Engineer: The target is a DUF2493 domain-containing protein from Bacillota: MKVAVIGSRSITNIDIERYLPKGITLLITGGAVGIDTIAEKYADRKRIKKQIFFPDYGRYGKSAPLMRNKLIVDNADIVIAIWDGVSTGTNYTVKYAERIGKPFELHIV

The starting minibinder is: QTRQEREAELERSLEEKAGKMNPRARRYFRALARFSRRNPDAGRAGYRRAAERVARRARPGDPFIVFMLAMSVYSERRNILGPSPEDNQ

In silico complex, binder last:
């Protein structure tokens, strides 16, 4: 199962394992600080393959993070969003997943 | 672990999360937590409808935050209690 892990940049020190499904074959994230970094370190510890979508500012300018987040959602079987209750980047990504019918979970921490 | 013990765990988890919220978000969240307690079999569609009901009385600009809060209650319930009976009809 391809699992995207996304979330707030402000969250730097939690154990995300309790939010993750079993049987992850690929962990997908966006390379940002915060939850993206925690997810990368989790994948490294568990020897799970990673796919990281970095923003393409050369192509999309200031829209690059939003376009990158759509690629993250499109390539996943499920999206696990871990949210501080305030960040707007997480909001837009969840809105996109809901709009296209991508399975997702949202966890406020 | 019994169903009753898992329901108590869910209630403790939701109360902990509510304690970290600003007063307006907490009020929306507690309304959605009450829906969860009163509707133990509700699935994703039920939480979406509950969010719509809460959003109708929310401040302008808040309806999407209400939706996010509803989905977080649903996700925590699913994490602790397992799949909702209504989701796989």
């Amino acid at each position: 199962m391809k699992v995207a892990v996304i979330g707030s940049r402000s969250i730097t020190n939690i154990d995300i394992e309790r939010y993750l499904p079993k049987g992850i074959t690929l962990l997908i994230t966006g390379g940002a600080v915060g939850i993206d970094t925690i997810a990368e370190k989790y994948a490294d510890r568990k020897r799970i393959k990673k796919q990281i979508f970095f923003p393409d500012y050369g192509r999309y300018g200031k829209s690059a993070p939003l376009m990158r987040n759509k690629l993250i959602v499109d390539n996943a079987d499920i999206v696990i969003a871990i949210w501080d209750g305030v960040s707007t980047g997480t909001n837009y990504t969840v809105k996109y997943a809901e709009r296209i019918g991508k399975p997702f979970e949202l966890h406020i921490v | 672990q019994t169903r009753q013990e898992r329901e108590a765990e869910l209630e403790r988890s939701l109360e902990e999360k509510a304690g970290k919220m600003n007063p307006r978000a907490r009020r929306y969240f507690r309304a959605l937590a009450r829906f969860s307690r009163r509707n133990p079999d509700a699935g994703r569609a039920g939480y979406r409808r509950a969010a719509e009901r809460v959003a109708r009385r929310a401040r302008p600009g808040d309806p999407f935050i209400v939706f996010m809060l509803a989905m977080s209650v649903y996700s925590e319930r699913r994490n602790i209690l397992g799949p909702s009976p209504e989701d796989n009809q």

Where do they meet?

Analyst: Binder helix 4 lies across target strand residues W83 and F104 to I108, and target helix residues including N91, V94 and E98. All structures and outcomes here are computed predictions, untested by experiment.

Engineer: The first trial changes A to R at position 25, in binder helix 2, where alanine has no lasting target contact. What happens?

Analyst: Predicted affinity rises sharply. R25 hydrogen-bonds to the backbone of target G85, probably because it spans a gap that alanine cannot, and binder F64 also meets target V94. This becomes the parent sequence, the base for subsequent changes.

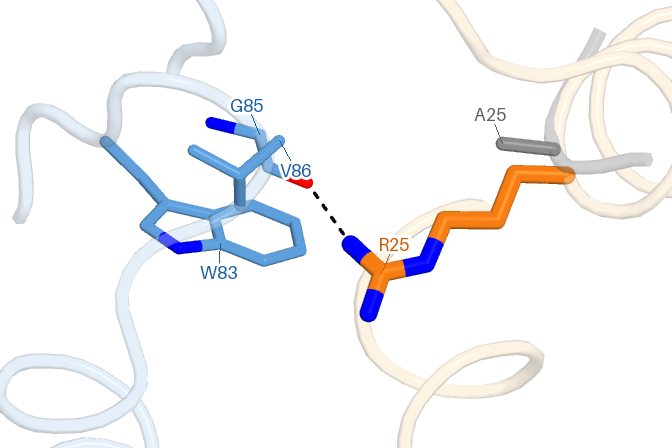
A to R at position 25, old side chain gray and new orange, with target W83, G85 and V86 in blue. The close-ups each come from a single predicted structure, whose polar contacts are dashed; the text goes by what most predictions agree on, which may be fewer bonds.

Engineer: Binder F64 rests against target N91, V94 and K95. What about F to D at position 64?

Analyst: That brings a large predicted loss. D64 forms a salt bridge with target K95, which apparently cannot replace the ring's packing. The parent sequence keeps F64.

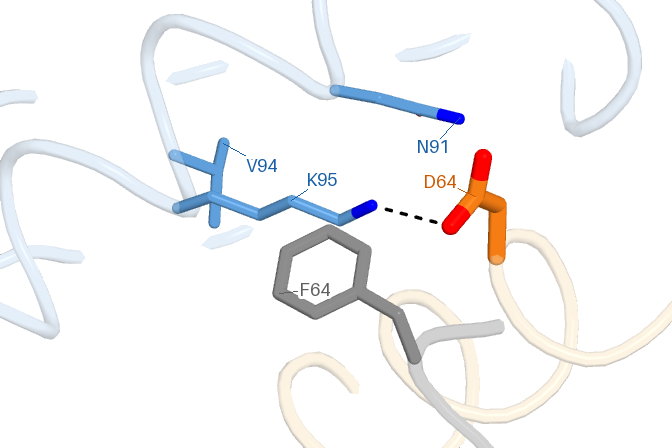
F to D at position 64, beside target N91, V94 and K95.

Engineer: Next come S to A at position 72 and N to R at position 79. The serine touches target L106 and I108; the asparagine grazes target R18, Y19 and H107.

Analyst: The pair is expected to enhance affinity, and both join the parent sequence. A72 sits against target I108 and R79 against target Y19, although binder E76 loses its salt bridge to target R18. Either change could be responsible.

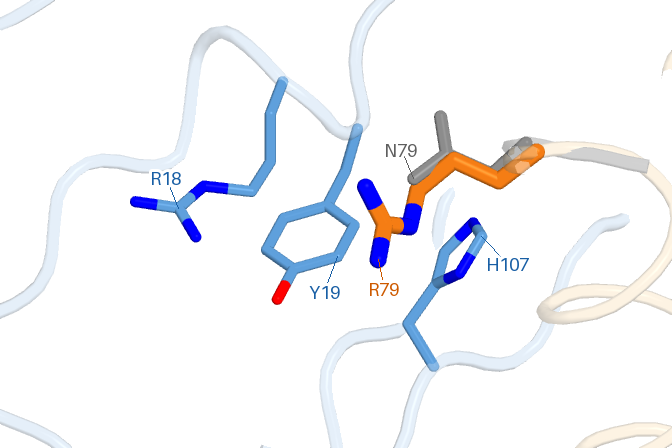
N to R at position 79, near target R18, Y19 and H107.

Engineer: And F to Y at position 29 with S to K at position 75? F29 skims target I108, while S75 touches target E105 and L106, bonding to the latter's backbone.

Analyst: By the model, this variant is far less likely to bind, and it is dropped. No reliable binding arrangement emerges, so contacts cannot explain why.

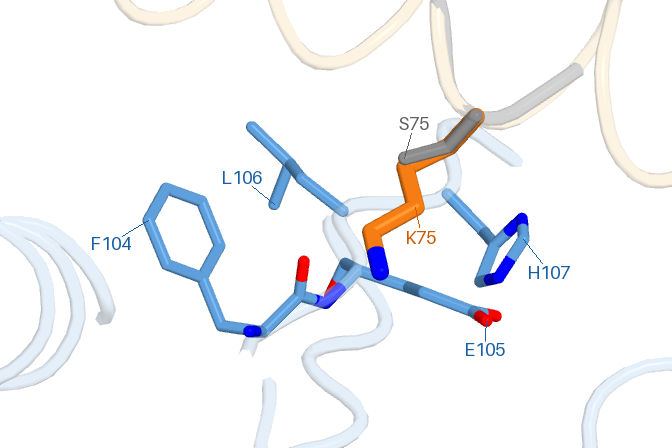
S to K at position 75, laid onto the parent sequence's pose, with target F104 to H107.

Engineer: What does F to L at position 67 do? That ring lies against target E98 and F104.

Analyst: The modelled interaction gets weaker, so F67 stays. Leucine reaches target E98 but misses F104, suggesting that contact between the aromatic rings is useful.

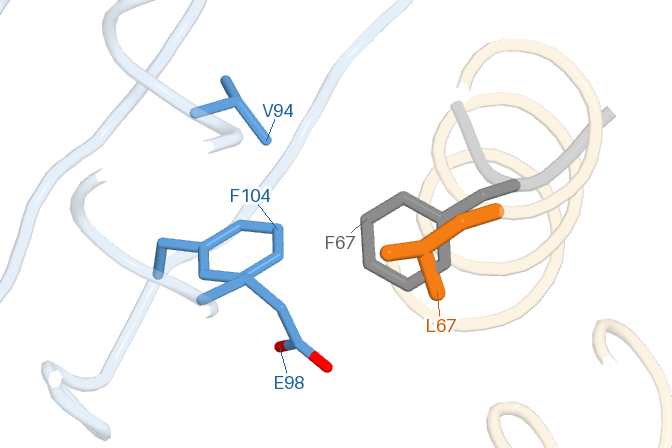
F to L at position 67, with target V94, E98 and F104.

Engineer: Consider F to D at position 29 with A to Q at position 72. Both original residues touch target I108, F29 only lightly.

Analyst: Predicted affinity falls steeply, and neither is kept. D29 has no stable contact. Q72 meets target I108 and bonds to its backbone, but the binder shifts, and its K17 and R44 lose their original backbone hydrogen bonds. Crowding at 72 or charge at 29 could be the cause.

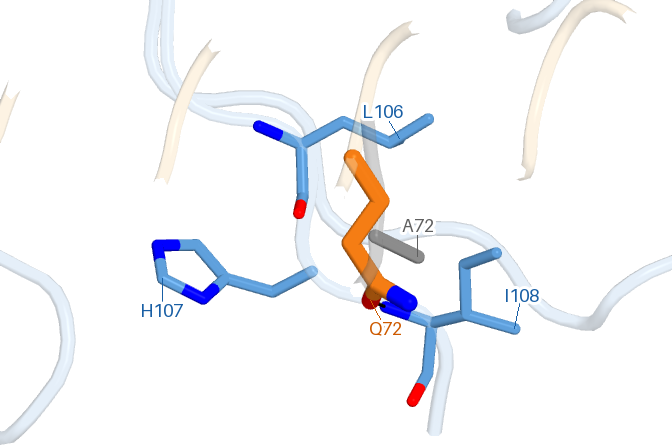
A to Q at position 72, beside target L106, H107 and I108.

Engineer: Binder R44, in helix 3, hydrogen-bonds to the backbone of target F104. How does R to W at position 44 fare?

Analyst: Predicted affinity holds about level, and R44 remains. Tryptophan lies against target E98 and F104 and hydrogen-bonds to E98, while binder F67 loses both partners. The gains and losses may cancel.

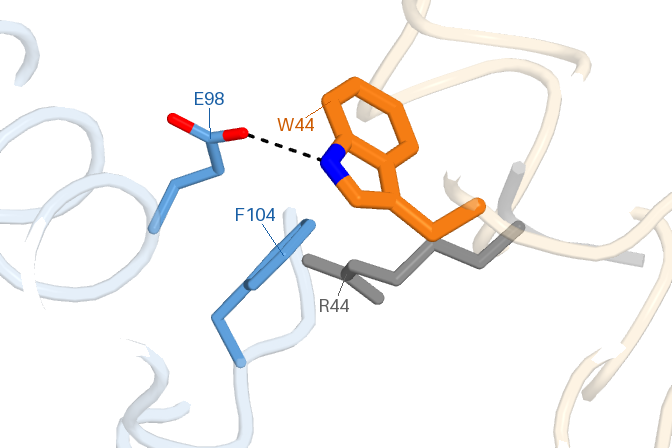
R to W at position 44, with target E98 and F104.

Engineer: What about S to H at position 75, where serine touches target E105 and bonds to the L106 backbone?

Analyst: Little change is predicted, so serine stays. Histidine preserves that bond and adds one to the backbone of target F104, but binder R44 loses its own there, perhaps an even trade.

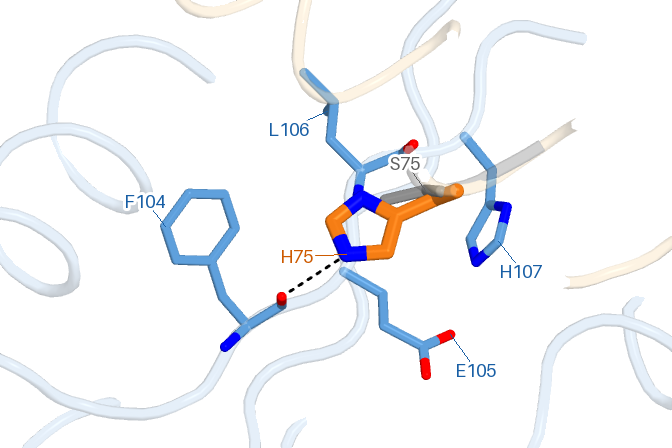
S to H at position 75, along target F104 to H107.

Engineer: In helix 1, binder K17 touches target I108 and bonds to its backbone. What follows from K to V at position 17?

Analyst: The modelled interaction is about as strong, and the parent sequence stands. Valine retains the packing without the hydrogen bond, so that bond seems dispensable.

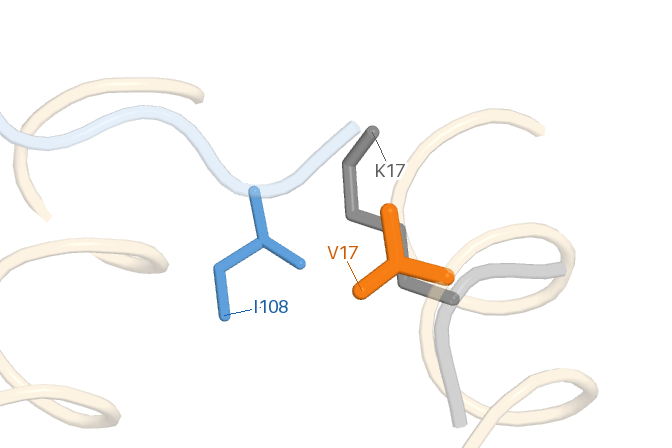
K to V at position 17, beside target I108.

Engineer: And E to Q at position 5, a helix 1 residue with no persistent target contact?

Analyst: Expected affinity is essentially unchanged, likely because glutamine does not engage the target either. E5 is retained.

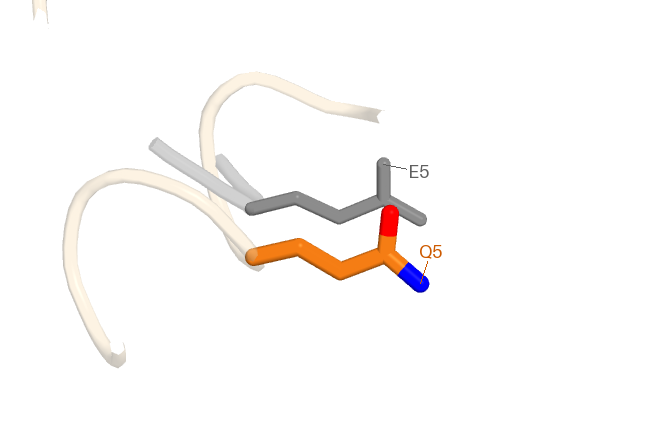
E to Q at position 5, with no target residue near enough to draw.

Engineer: Binder M71 lies against target F104 and L106. How about M to W at position 71?

Analyst: It is expected to reduce affinity and is set aside. Tryptophan keeps those partners and adds target E98, but binder F67 loses its hold on target E98 and F104. The larger ring probably displaces its neighbour.

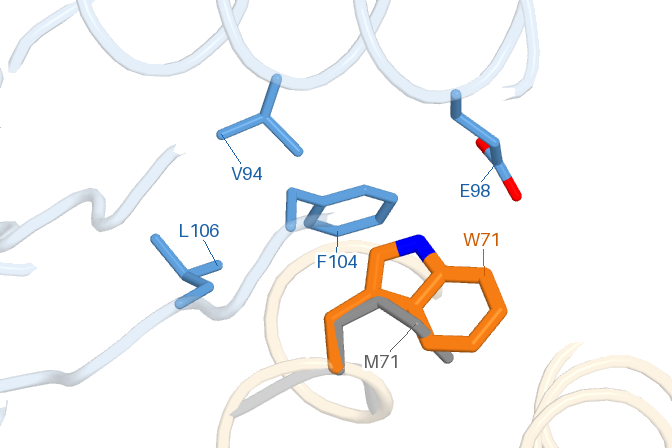
M to W at position 71, with target V94, E98, F104 and L106.

Engineer: This trial pairs R to V at position 48 with M to I at position 68. R48 forms a salt bridge with target E98; M68 nestles among target W83, N91, V94 and L106.

Analyst: There is a predicted loss, and both are discarded. I68 keeps the same partners, whereas V48 only brushes target E98. The missing salt bridge is a plausible cause, though isoleucine's branching could also matter.

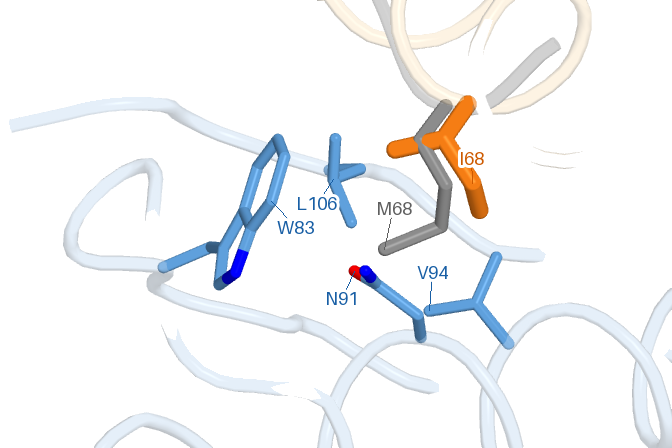
M to I at position 68, among target W83, N91, V94 and L106.

Engineer: What about M to L at position 68 alone, in that same patch?

Analyst: The variant is about as likely to bind, by the model. Leucine reaches the same target residues, so the patch appears to accept a similarly sized hydrophobic chain. M68 stays.

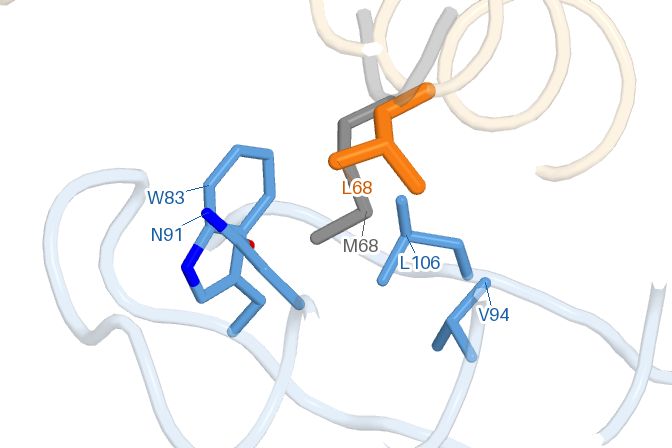
M to L at position 68, among target W83, N91, V94 and L106.

Engineer: Now R to V at position 48 comes with F to I at position 67. Both original residues contact target E98, and F67 also meets target F104.

Analyst: The modelled interaction gets much weaker, so neither carries forward. Neither new residue holds a target contact. Binder R44 gains a salt bridge to target E98, seemingly too little to compensate.

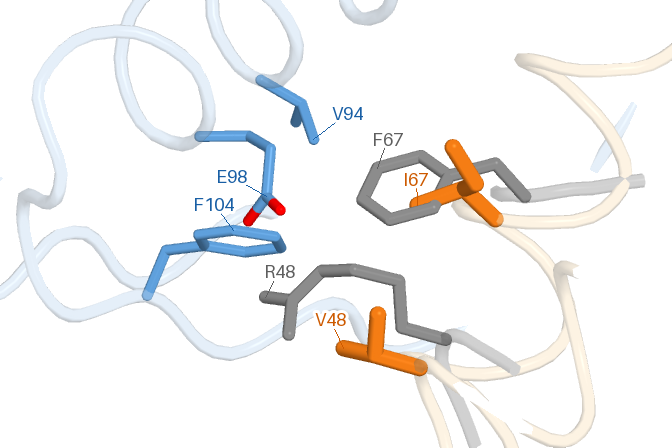
F to I at position 67 and R to V at position 48, with target V94, E98 and F104.

Engineer: Binder A72 sits against target I108. What does A to F at position 72 give?

Analyst: A large predicted loss, leaving alanine in place. The ring touches target L106, H107 and I108, but its bulk may keep the helix from seating properly against the strand.

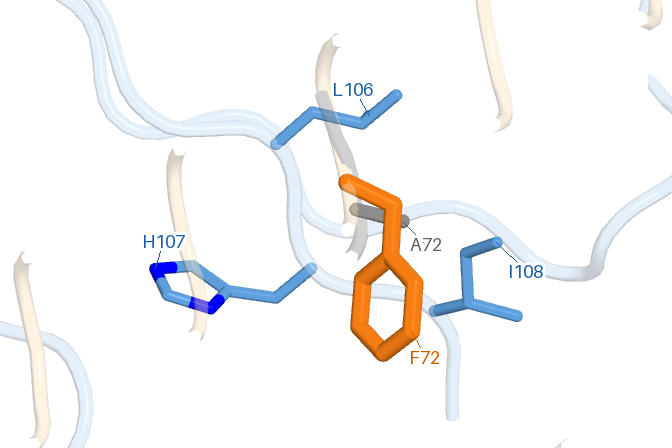
A to F at position 72, against target L106, H107 and I108.

Engineer: Binder M21, in a loop, just grazes target I108. How does M to L at position 21 turn out?

Analyst: Predicted affinity rises, and L21 enters the parent sequence. It settles against target G85, while binder K20 meets target V109 and binder F29 meets target I108. The whole region may fit more snugly.

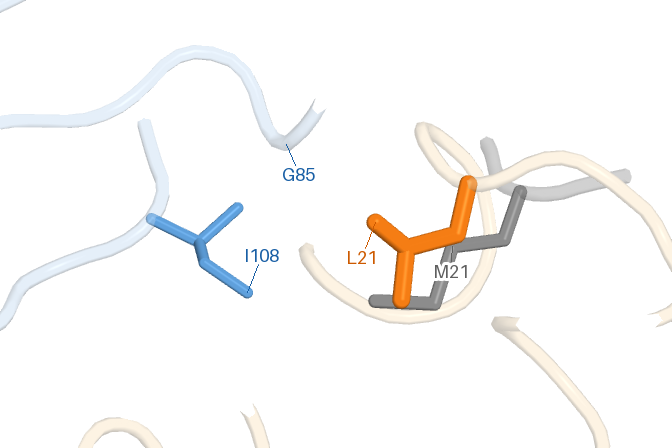
M to L at position 21, near target G85 and I108.

Engineer: Take F to Y at position 67 with S to N at position 75. F67 touches target E98 and F104; S75 touches target E105 and bonds to the L106 backbone.

Analyst: Predicted affinity hardly moves, and neither is adopted. Those contacts persist, and Y67 adds a hydrogen bond to target E98, possibly offset by packing lost elsewhere along binder helix 4.

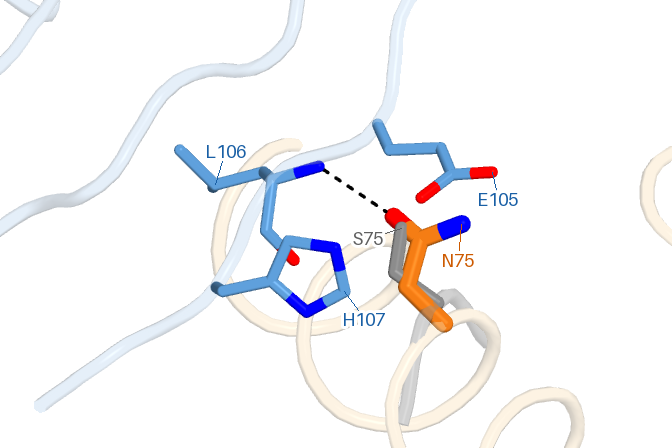
S to N at position 75, beside target E105, L106 and H107.

Engineer: And A to L at position 72, where alanine now contacts target L106 and I108?

Analyst: That is expected to reduce affinity greatly, so A72 remains. Leucine also reaches target W83 and H107, but binder F29, F64 and F67 each lose some packing. Again, space seems too tight for a larger chain.

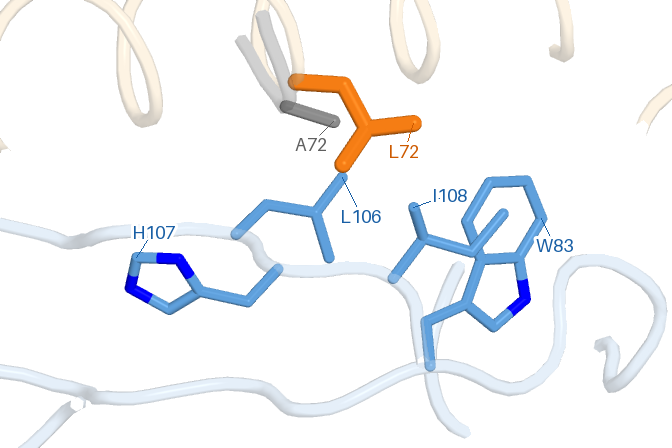
A to L at position 72, with target W83, L106, H107 and I108.

Engineer: Which design comes out best overall?

Analyst: The one combining A to R at position 25, S to A at position 72, N to R at position 79 and M to L at position 21, with a large predicted gain over the start.

Its sequence is: QTRQEREAELERSLEEKAGKLNPRRRRYFRALARFSRRNPDAGRAGYRRAAERVARRARPGDPFIVFMLAMAVYSERRRILGPSPEDNQ

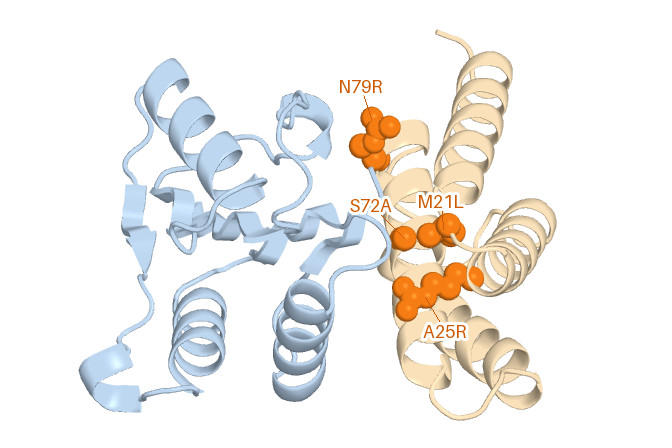
The final complex, target pale blue and binder pale orange, with side chains that differ from the start as orange spheres.

Engineer: What does this target want from a binder?

Analyst: The predictions favor a hydrophobic face on binder helix 4: phenylalanine at 64, an aromatic ring at 67, methionine or leucine at 68, and methionine at 71. Position 72 should stay small, and 75 should hydrogen-bond to the backbone of target L106, as serine, histidine and asparagine do.

Around that face, they favor binder R25 and L21 by target G85, and probably binder R48 by target E98 and binder R79 by target Y19, though neither of those two is changed alone. They argue against aspartate at 64, aliphatic replacements at 67, tryptophan at 71 and bulk at 72. On this surface, reaching more target residues can still mean lower predicted affinity.